Interviewer: The target is Activator of Hsp90 ATPase homologue 1/2-like C-terminal domain-containing protein, from Actinomycetota: MSCIKEVLLPVGADDAWEAVTEPEALEEWLADAVELDLREGGSATFVLPDGEERRAIVEEVSPGERWSFWWWTGDAPGSRVTVELAPAIGGTTVRVTEAPVGPWASAAAPLAAPRRTATPGQRPLTIA

The starting antibody Fv, numbered sequentially along each chain, is: VH: QVQLQESGPGLVKPSETLSLTCTVSGYSSTSGIYDNWIRQPFGKGLEWMGYIYLQGFTEFNPSLKNRVTISRDTSKNQFSLKLSSVTAADTAVYYCARLDTSLKSEYWGQGTTVTVSS VL: DIQMTQSPSSLSASVGDRVTITCRASQDIDLSFNWYQQKPGKAPKLLIYYNDNLASGVPSRFSGSGSGTDYTFTISSLQPEDIATYFCQQDLYVPWTFGGGTKLEIK

A model of the two together, with the target as the first chain:
């Protein structure tokens, strides 16, 4: 089951990138406290408003474009969060996707059978 | 030519810890790598035991999680399994396997038989 | 845990035949479905990953299809070297689980 959220930020790509990568900026919308080593393999920690701590490992970083991390809490199964930026009229579109993902999904050919991702909204990202 | 090789004792006494190491040769890669342990009791099906991903994120089969540890030593291109408090039910062929999503490939060791017996 | 119901448990066919093996997951696994071949005394070998993608070096006579909970593996023209046990596997939810296997024999 996945969740997708899109917003338009009325700022340029550099400011949008800061809003989705800087710990202080993430603390305004994602979590109450953020520690983040923004590099492939870097560690991260998010303390959510209900006090739940999620640990994470950064998977991909494409500056100004996208980044992703795998996060989990306790012994529950983890999920991938992907943050993507795209230019748009009036600013920059930010798309945030959270889903459980098997290892092969990103390696699959783009022309595999058409499918939509899981229904949005069933398990939303917790936004502080 | 990528090769994975399991090593460790083939005979382990009940209540002791089974310890195996998988050595990977023939390439080096640090992204998209899931290092797995899978076992197969003789004449039976496959049971996934767990994996280690990235710098140390691990997932274990819940039926084994309180007894299983998987670790990686990237300087030696090795990853290891420890299974504590073994019983005769843990007698199986043990496989290590590396799943490399960037190469769209999965590599398996040949398997090593571990017998748990007094 | 996701239960993987694989059928048939054994199958006998002639060289050149089309062989079909099916697998059903106990819940939707969103194409995160793989197929393995295991010859006697050997480790399993990945054939198909993520529903319908051939792993590197796998002959094109092998294919996969399906969606949701129902998945199918096909050998279009059976060859003598295809004698093996075949397993389905899901890798979306922990624990990753395998089907019970289909033992394939040549008549």
């Amino acid at each position: 089951m996945s969740c997708i959220k899109e917003v338009l930020l009325p700022v340029g790509a550099d400011d949008a990138w800061e809003a989705v990568t800087e710990p202080e900026a993430l603390e305004e919308w994602l979590a109450d406290a953020v520690e983040l080593d923004l590099r492939e393999g870097g560690s991260a920690t998010f303390v959510l408003p209900d006090g739940e701590e999620r640990r994470a490992i950064v998977e991909e970083v494409s500056p100004g474009e996208r980044w992703s991390f795998w996060w989990w809490t306790g012994d529950a199964p983890g999920s991938r969060v992907t943050v993507e930026l795209a230019p748009a009229i009036g600013g920059t579109t930010v798309r945030v996707t959270e889903a459980p993902v098997g290892p092969w999904a990103s390696a699959a050919a783009p022309l595999a059978a058409p499918r939509r991702t899981a229904t949005p909204g069933q398990r939303p990202l917790t936004i502080a | 030519q990528v090769q994975l090789q399991e090593s460790g004792p083939g005979l382990v006494k009940p209540s002791e810890t089974l310890s195996l190491t998988c050595t990977v040769s023939g390439y080096s890669s640090t992204s998209g790598i899931y290092d797995n342990w899978i076992r197969q009791p003789f004449g039976k099906g496959l049971e996934w035991m767990g994996y280690i991903y990235l710098q140390g994120f691990t997932e274990f089969n819940p039926s084994l999680k309180n007894r299983v540890t998987i670790s990686r030593d990237t300087s030696k291109n090795q990853f290891s399994l420890k299974l504590s408090s073994v019983t005769a039910a843990d007698t199986a062929v043990y496989y290590c396997a590396r799943l490399d999503t960037s190469l769209k490939s999965e590599y398996w060791g040949q398997g090593t038989t571990v017998t748990v017996s007094s | 845990d996701i239960q993987m119901t694989q059928s048939p448990s054994s199958l006998s066919a002639s060289v050149g035949d089309r062989v079909t093996i099916t697998c059903r997951a106990s819940q939707d696994i969103d194409l995160s479905f793989n197929w393995y071949q295991q010859k006697p005394g050997k480790a399993p070998k990945l054939l198909i990953y993520y529903n319908d993608n051939l792993a590197s070096g796998v002959p094109s006579r092998f294919s996969g299809s399906g969606s949701g909970t129902d998945y199918t593996f096909t050998i279009s023209s059976l060859q003598p070297e295809d004698i093996a046990t075949y397993f389905c596997q899901q890798d979306l939810y922990v624990p990753w689980t395998f089907g019970g296997g289909t033992k394939l024999e040549i008549k």

Designer: Every structure and outcome here comes from computation, not from measurement.

Interviewer: What does L:N53Y do in CDR-L2?

Designer: The mutant ranks about level with the starting design, which remains the baseline. Neither has a reliable pose, so no contact can be assigned to the amide or to the ring replacing it.

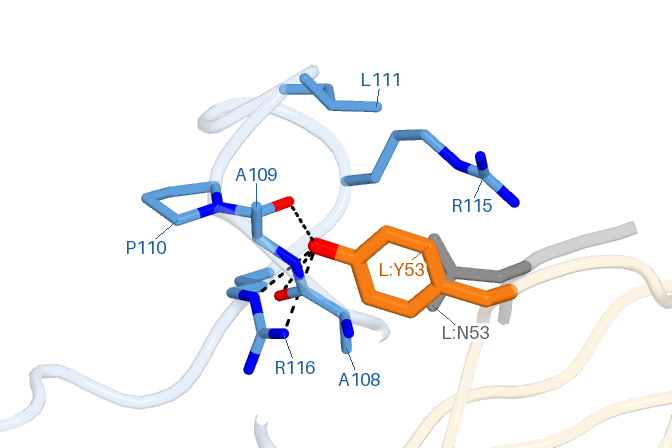
L:N53Y near target A108–L111, R115 and R116, with the old side chain gray, the new one orange and target residues blue. The close-ups each come from a single predicted structure, whose polar contacts are dashed; some don't hold up in repeat predictions, and the text doesn't count them.

Interviewer: And L:Y93L, in CDR-L3?

Designer: Predicted affinity is essentially unchanged, and the baseline stays. With either the aromatic or the aliphatic side chain, the antibody's placement is uncertain.

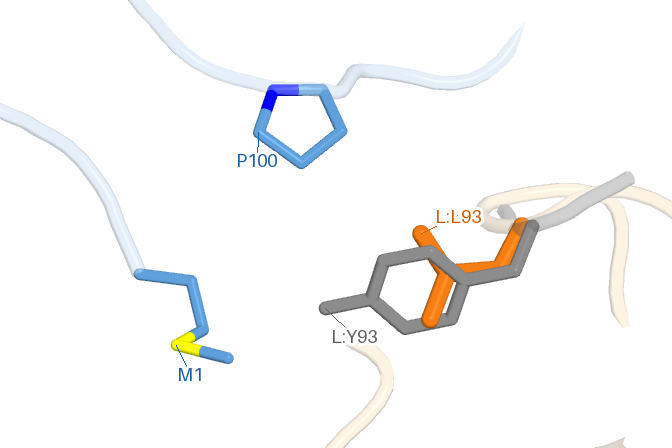
L:Y93L with target M1 and P100.

Interviewer: How does L:Y50N fare in CDR-L2?

Designer: It is computed to be neutral and is not kept. Trading the ring for a small amide leaves the docking unresolved, so this says little about the position's needs.

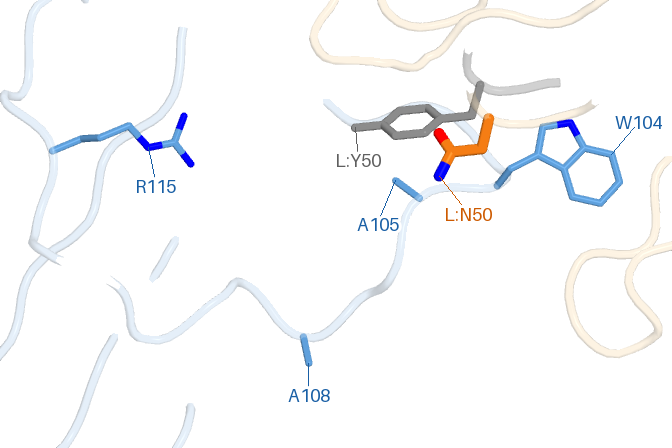
L:Y50N with target W104, A105, A108 and R115.

Interviewer: What about L:L31V in CDR-L1?

Designer: The ranking hardly moves, so leucine stays. Valine is shorter and still hydrophobic, and there is no dependable complex in which to compare them.

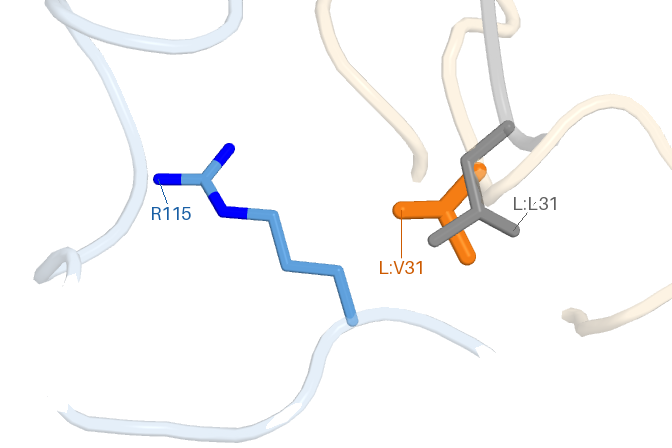
L:L31V with target R115.

Interviewer: In CDR-H1, what comes of H:G32R?

Designer: It outperforms in silico and becomes the baseline. A well-defined pose emerges, with the arginine lying against target E59, forming a salt bridge to it and hydrogen-bonding to target S106. Glycine has no side chain to offer that carboxylate, so the charge pair plausibly anchors the antibody, despite the like charge of target R80 nearby.

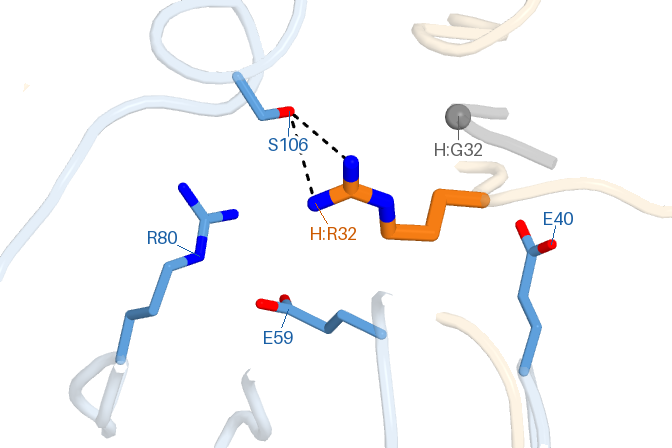
H:G32R with target E40, E59, R80 and S106.

Interviewer: What happens with H:L54Y in CDR-H2?

Designer: This mutant is predicted to bind worse and is dropped. Leucine rests on target I57, whereas tyrosine finds no lasting partner. The pose moves: H:R32 no longer packs against target E59, and H:Y53 loses both its hydrogen bond to that glutamate and its contact with target W70. A broad, rigid ring may fit poorly against this strand.

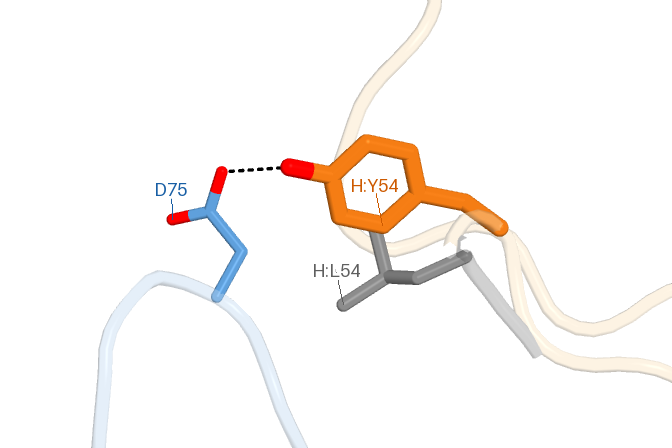
H:L54Y with target D75, the old binder overlaid on the new pose.

Interviewer: And next door, H:Q55E?

Designer: It ranks about the same, and glutamine is retained. The amide only grazes target G41 and I57, so there seems little to lose in this baseline. Glutamate makes no consistent contact, while H:F57 picks up target G78.

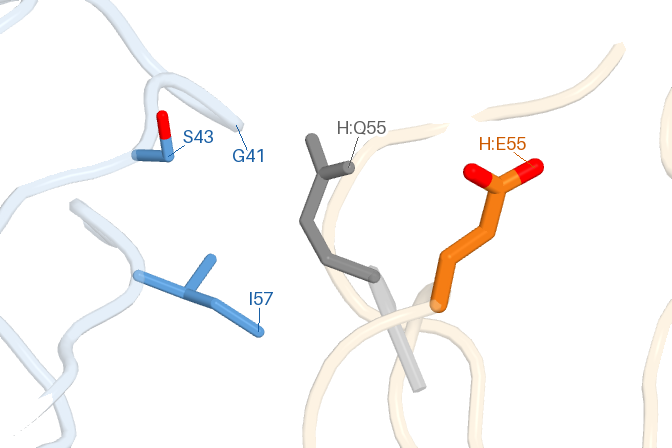
H:Q55E with target G41, S43 and I57.

Interviewer: What does the framework substitution L:Y49E do?

Designer: Predicted affinity holds about steady, leaving the baseline as it is. Glutamate lies against target W104 as tyrosine does, although L:Y50 loses contact with target A108. That contact with the tryptophan apparently doesn't require a ring here.

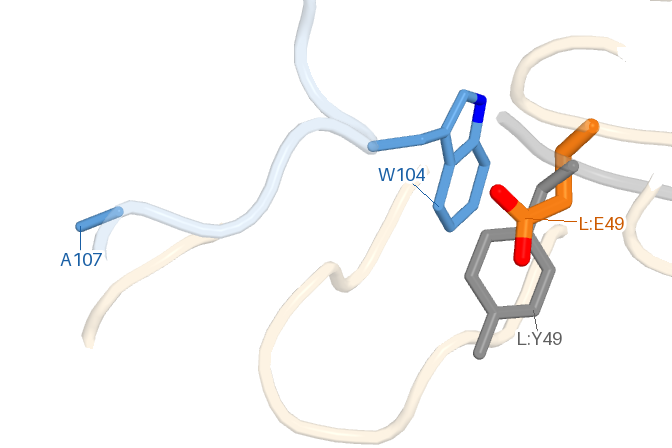
L:Y49E with target W104 and A107.

Interviewer: How do L:D30Y and L:S32A in CDR-L1 fare together with L:L92A in CDR-L3?

Designer: The combination is computed to be unfavorable and is discarded. In the baseline, L:D30 has no stable target contact, L:S32 brushes target G102, and L:L92 sits against target P100 and V101. The mutant has no reliable pose. Shortening the leucine could remove useful hydrophobic packing, but the three effects can't be separated.

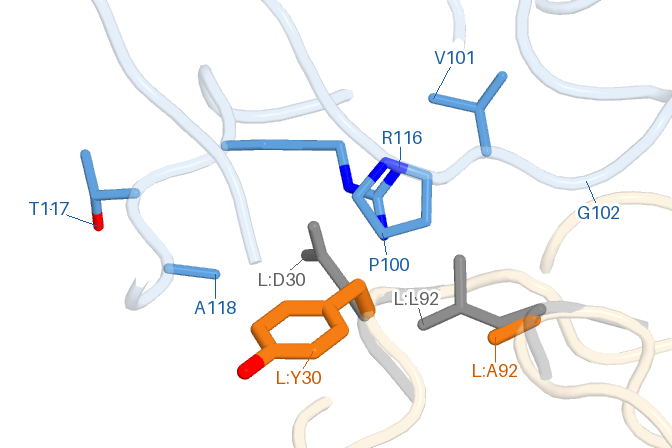
L:L92A and L:D30Y with target P100–G102 and R116–A118, the mutant overlaid on the earlier design's pose.

Interviewer: What about H:E106W in CDR-H3?

Designer: It ranks lower, so glutamate stays. The original side chain only skims target W104, and with tryptophan the pose becomes uncertain. The large indole may crowd the site, or the charge may matter, but that light contact doesn't settle it.

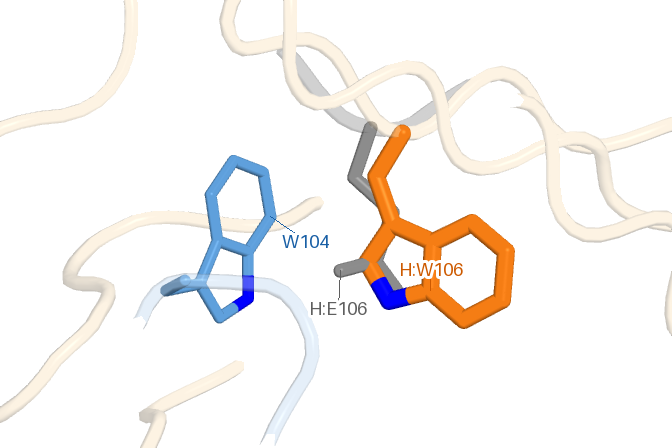
H:E106W with target W104.

Interviewer: And L:D30A on its own?

Designer: The mutant underperforms in silico and is set aside. It loses the defined pose even though the aspartate has no regular target partner, so the contacts don't explain the result. It does show that changing this position alone can hurt, a reason not to pin the earlier triple mutant's decline on L:L92A.

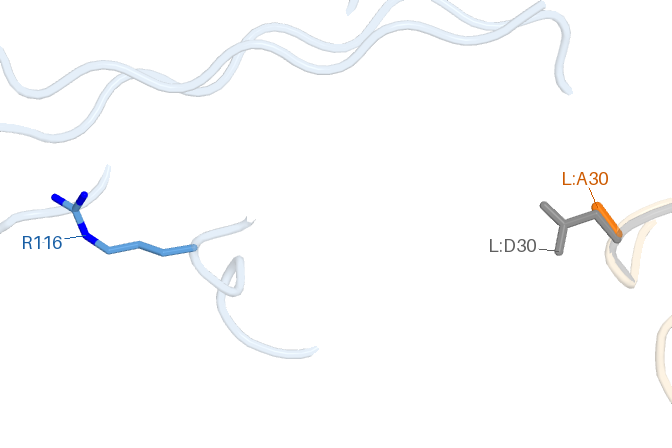
L:D30A with target R116.

Interviewer: What comes of combining H:L54M, H:K104Y and L:Y93W?

Designer: Predicted affinity is far higher, and all three enter the baseline. In CDR-H2, methionine keeps leucine's contact with target I57 and also reaches target E59. Its flexible chain may follow the strand in a way tyrosine cannot.

In CDR-H3, H:K104 packs against target A107, while its tyrosine replacement only brushes target W104. In CDR-L3, L:Y93 grazes target M1 and P100, whereas tryptophan settles onto that proline, a common partner for aromatic rings. None is tested alone, so the gain belongs to the set.

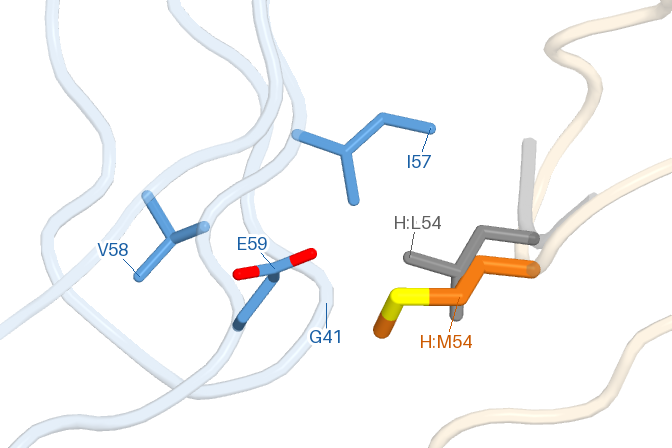
H:L54M with target G41, I57, V58 and E59.

Interviewer: How about H:S31K in CDR-H1, with L:N34L and L:L92A?

Designer: That mutant is predicted to bind much worse, and none of it carries forward. In the baseline, H:S31 hydrogen-bonds to target E40, L:N34 lightly touches target W104, and L:L92 leans on target V101. Afterward, no pose can be trusted, even though lysine might seem a natural match for the glutamate. L:L92A appears in both unfavorable triples, which is suggestive but doesn't isolate it.

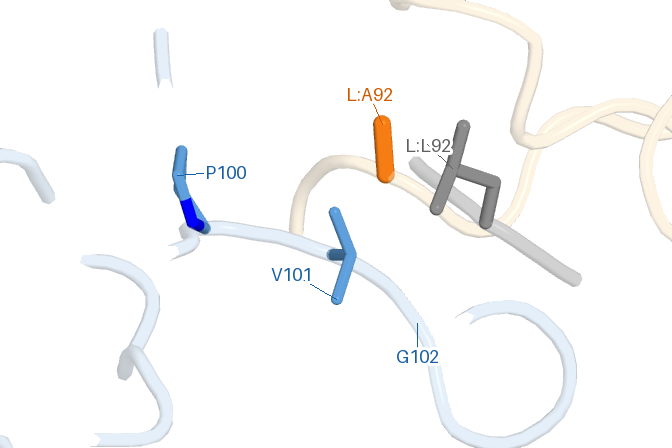
L:L92A with target P100, V101 and G102.

Interviewer: What does H:E59Q do in CDR-H2?

Designer: It is computed to be favorable and becomes the baseline. The binder's glutamate only skirts target A76, P77 and G78. Glutamine hydrogen-bonds to the backbone of target D75 and A76 and packs against target P77. Its amide can donate hydrogen bonds, unlike a carboxylate, and carries no negative charge toward that aspartate, which probably explains the fit. H:F57 also gains contact with target P77, and H:E106 now rests against target W104.

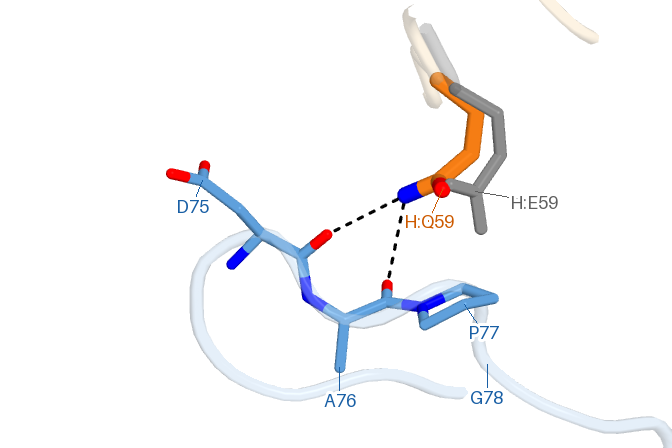
H:E59Q with target D75, A76, P77 and G78.

Interviewer: And H:Q55G, in the same loop?

Designer: It ranks far lower and is not adopted. In this baseline, glutamine hydrogen-bonds to the backbone of target G41 and lies against target I57. Glycine just brushes target G74 and D75 in a displaced pose. H:Y34 and H:Y53 gain contacts around target P77, and H:R32 moves away from target R80, but the hydrogen bonds from H:S31 to target E40 and from H:Y53 to target E59 disappear.

Since glutamate is tolerated in an earlier baseline, the cost may come from removing the side chain and loosening the loop, or from glutamine now being more engaged.

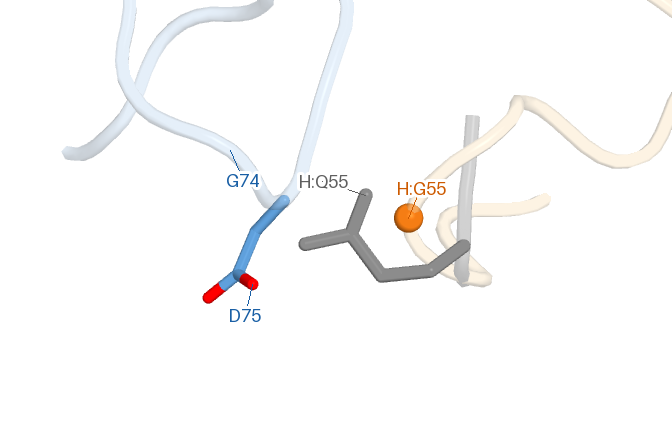
H:Q55G with target G74 and D75, the old binder overlaid on the new pose.

Interviewer: What happens with L:Y50I in CDR-L2?

Designer: The mutant performs comparably in silico, so tyrosine remains. The ring covers target W104 and A105. Isoleucine keeps only the tryptophan contact, but L:L46 now meets that residue too, perhaps compensating.

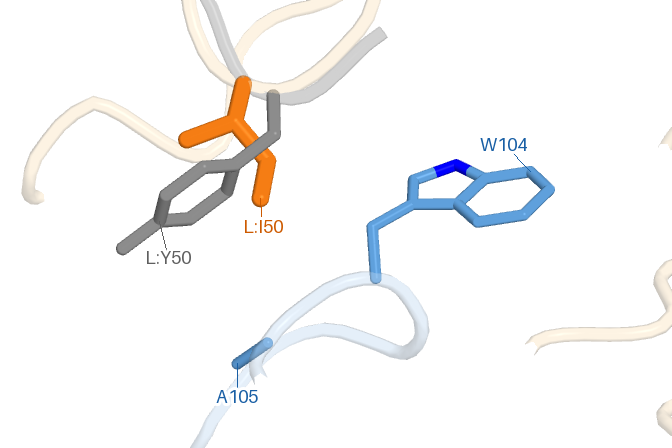
L:Y50I with target W104 and A105.

Interviewer: Which design is best overall?

Designer: The one carrying H:G32R, H:L54M, H:E59Q, H:K104Y and L:Y93W. It ranks far above the start and has a confidently predicted interface: VH: QVQLQESGPGLVKPSETLSLTCTVSGYSSTSRIYDNWIRQPFGKGLEWMGYIYMQGFTQFNPSLKNRVTISRDTSKNQFSLKLSSVTAADTAVYYCARLDTSLYSEYWGQGTTVTVSS VL: DIQMTQSPSSLSASVGDRVTITCRASQDIDLSFNWYQQKPGKAPKLLIYYNDNLASGVPSRFSGSGSGTDYTFTISSLQPEDIATYFCQQDLWVPWTFGGGTKLEIK

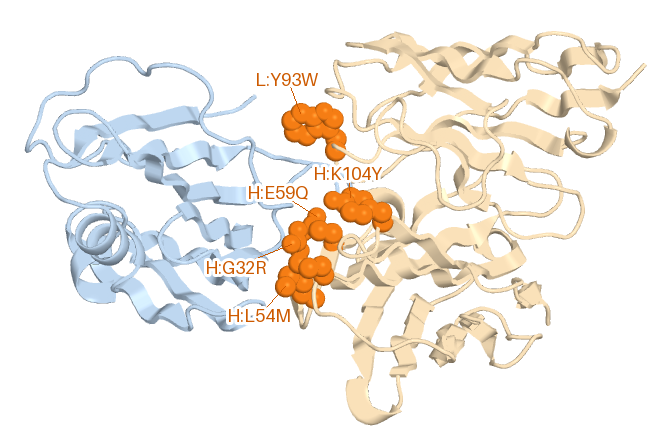
The final complex, with the target pale blue, the binder pale orange and side chains that differ from the start as orange spheres.

Interviewer: What does this target want from a binder?

Designer: The predictions favor covering three patches. Around target E40, G41, I57 and E59, they favor arginine at H:32, a flexible aliphatic side chain such as methionine at H:54, and hydrogen-bonding groups at H:S31, H:Y53 and H:Q55.

At target W70, W72 and D75–P77, they favor aromatic packing from H:F57 and a neutral amide at H:59 to engage the backbone.

The target's P100–A105 loop takes mostly hydrophobic cover. L:W93 meets target P100 and L:L92 meets target V101, while H:Y34, L:D91 and L:W96 surround target P103. H:L99 and H:T101 span that proline and target W104, which also contacts H:E106 and the more tolerant L:49 and L:50.

The predictions argue against tyrosine at H:54, glycine at H:55, tryptophan at H:106 and replacing L:D30, despite its lack of steady contacts. Trimming L:L92 is also suspect, though that evidence comes only from combined substitutions.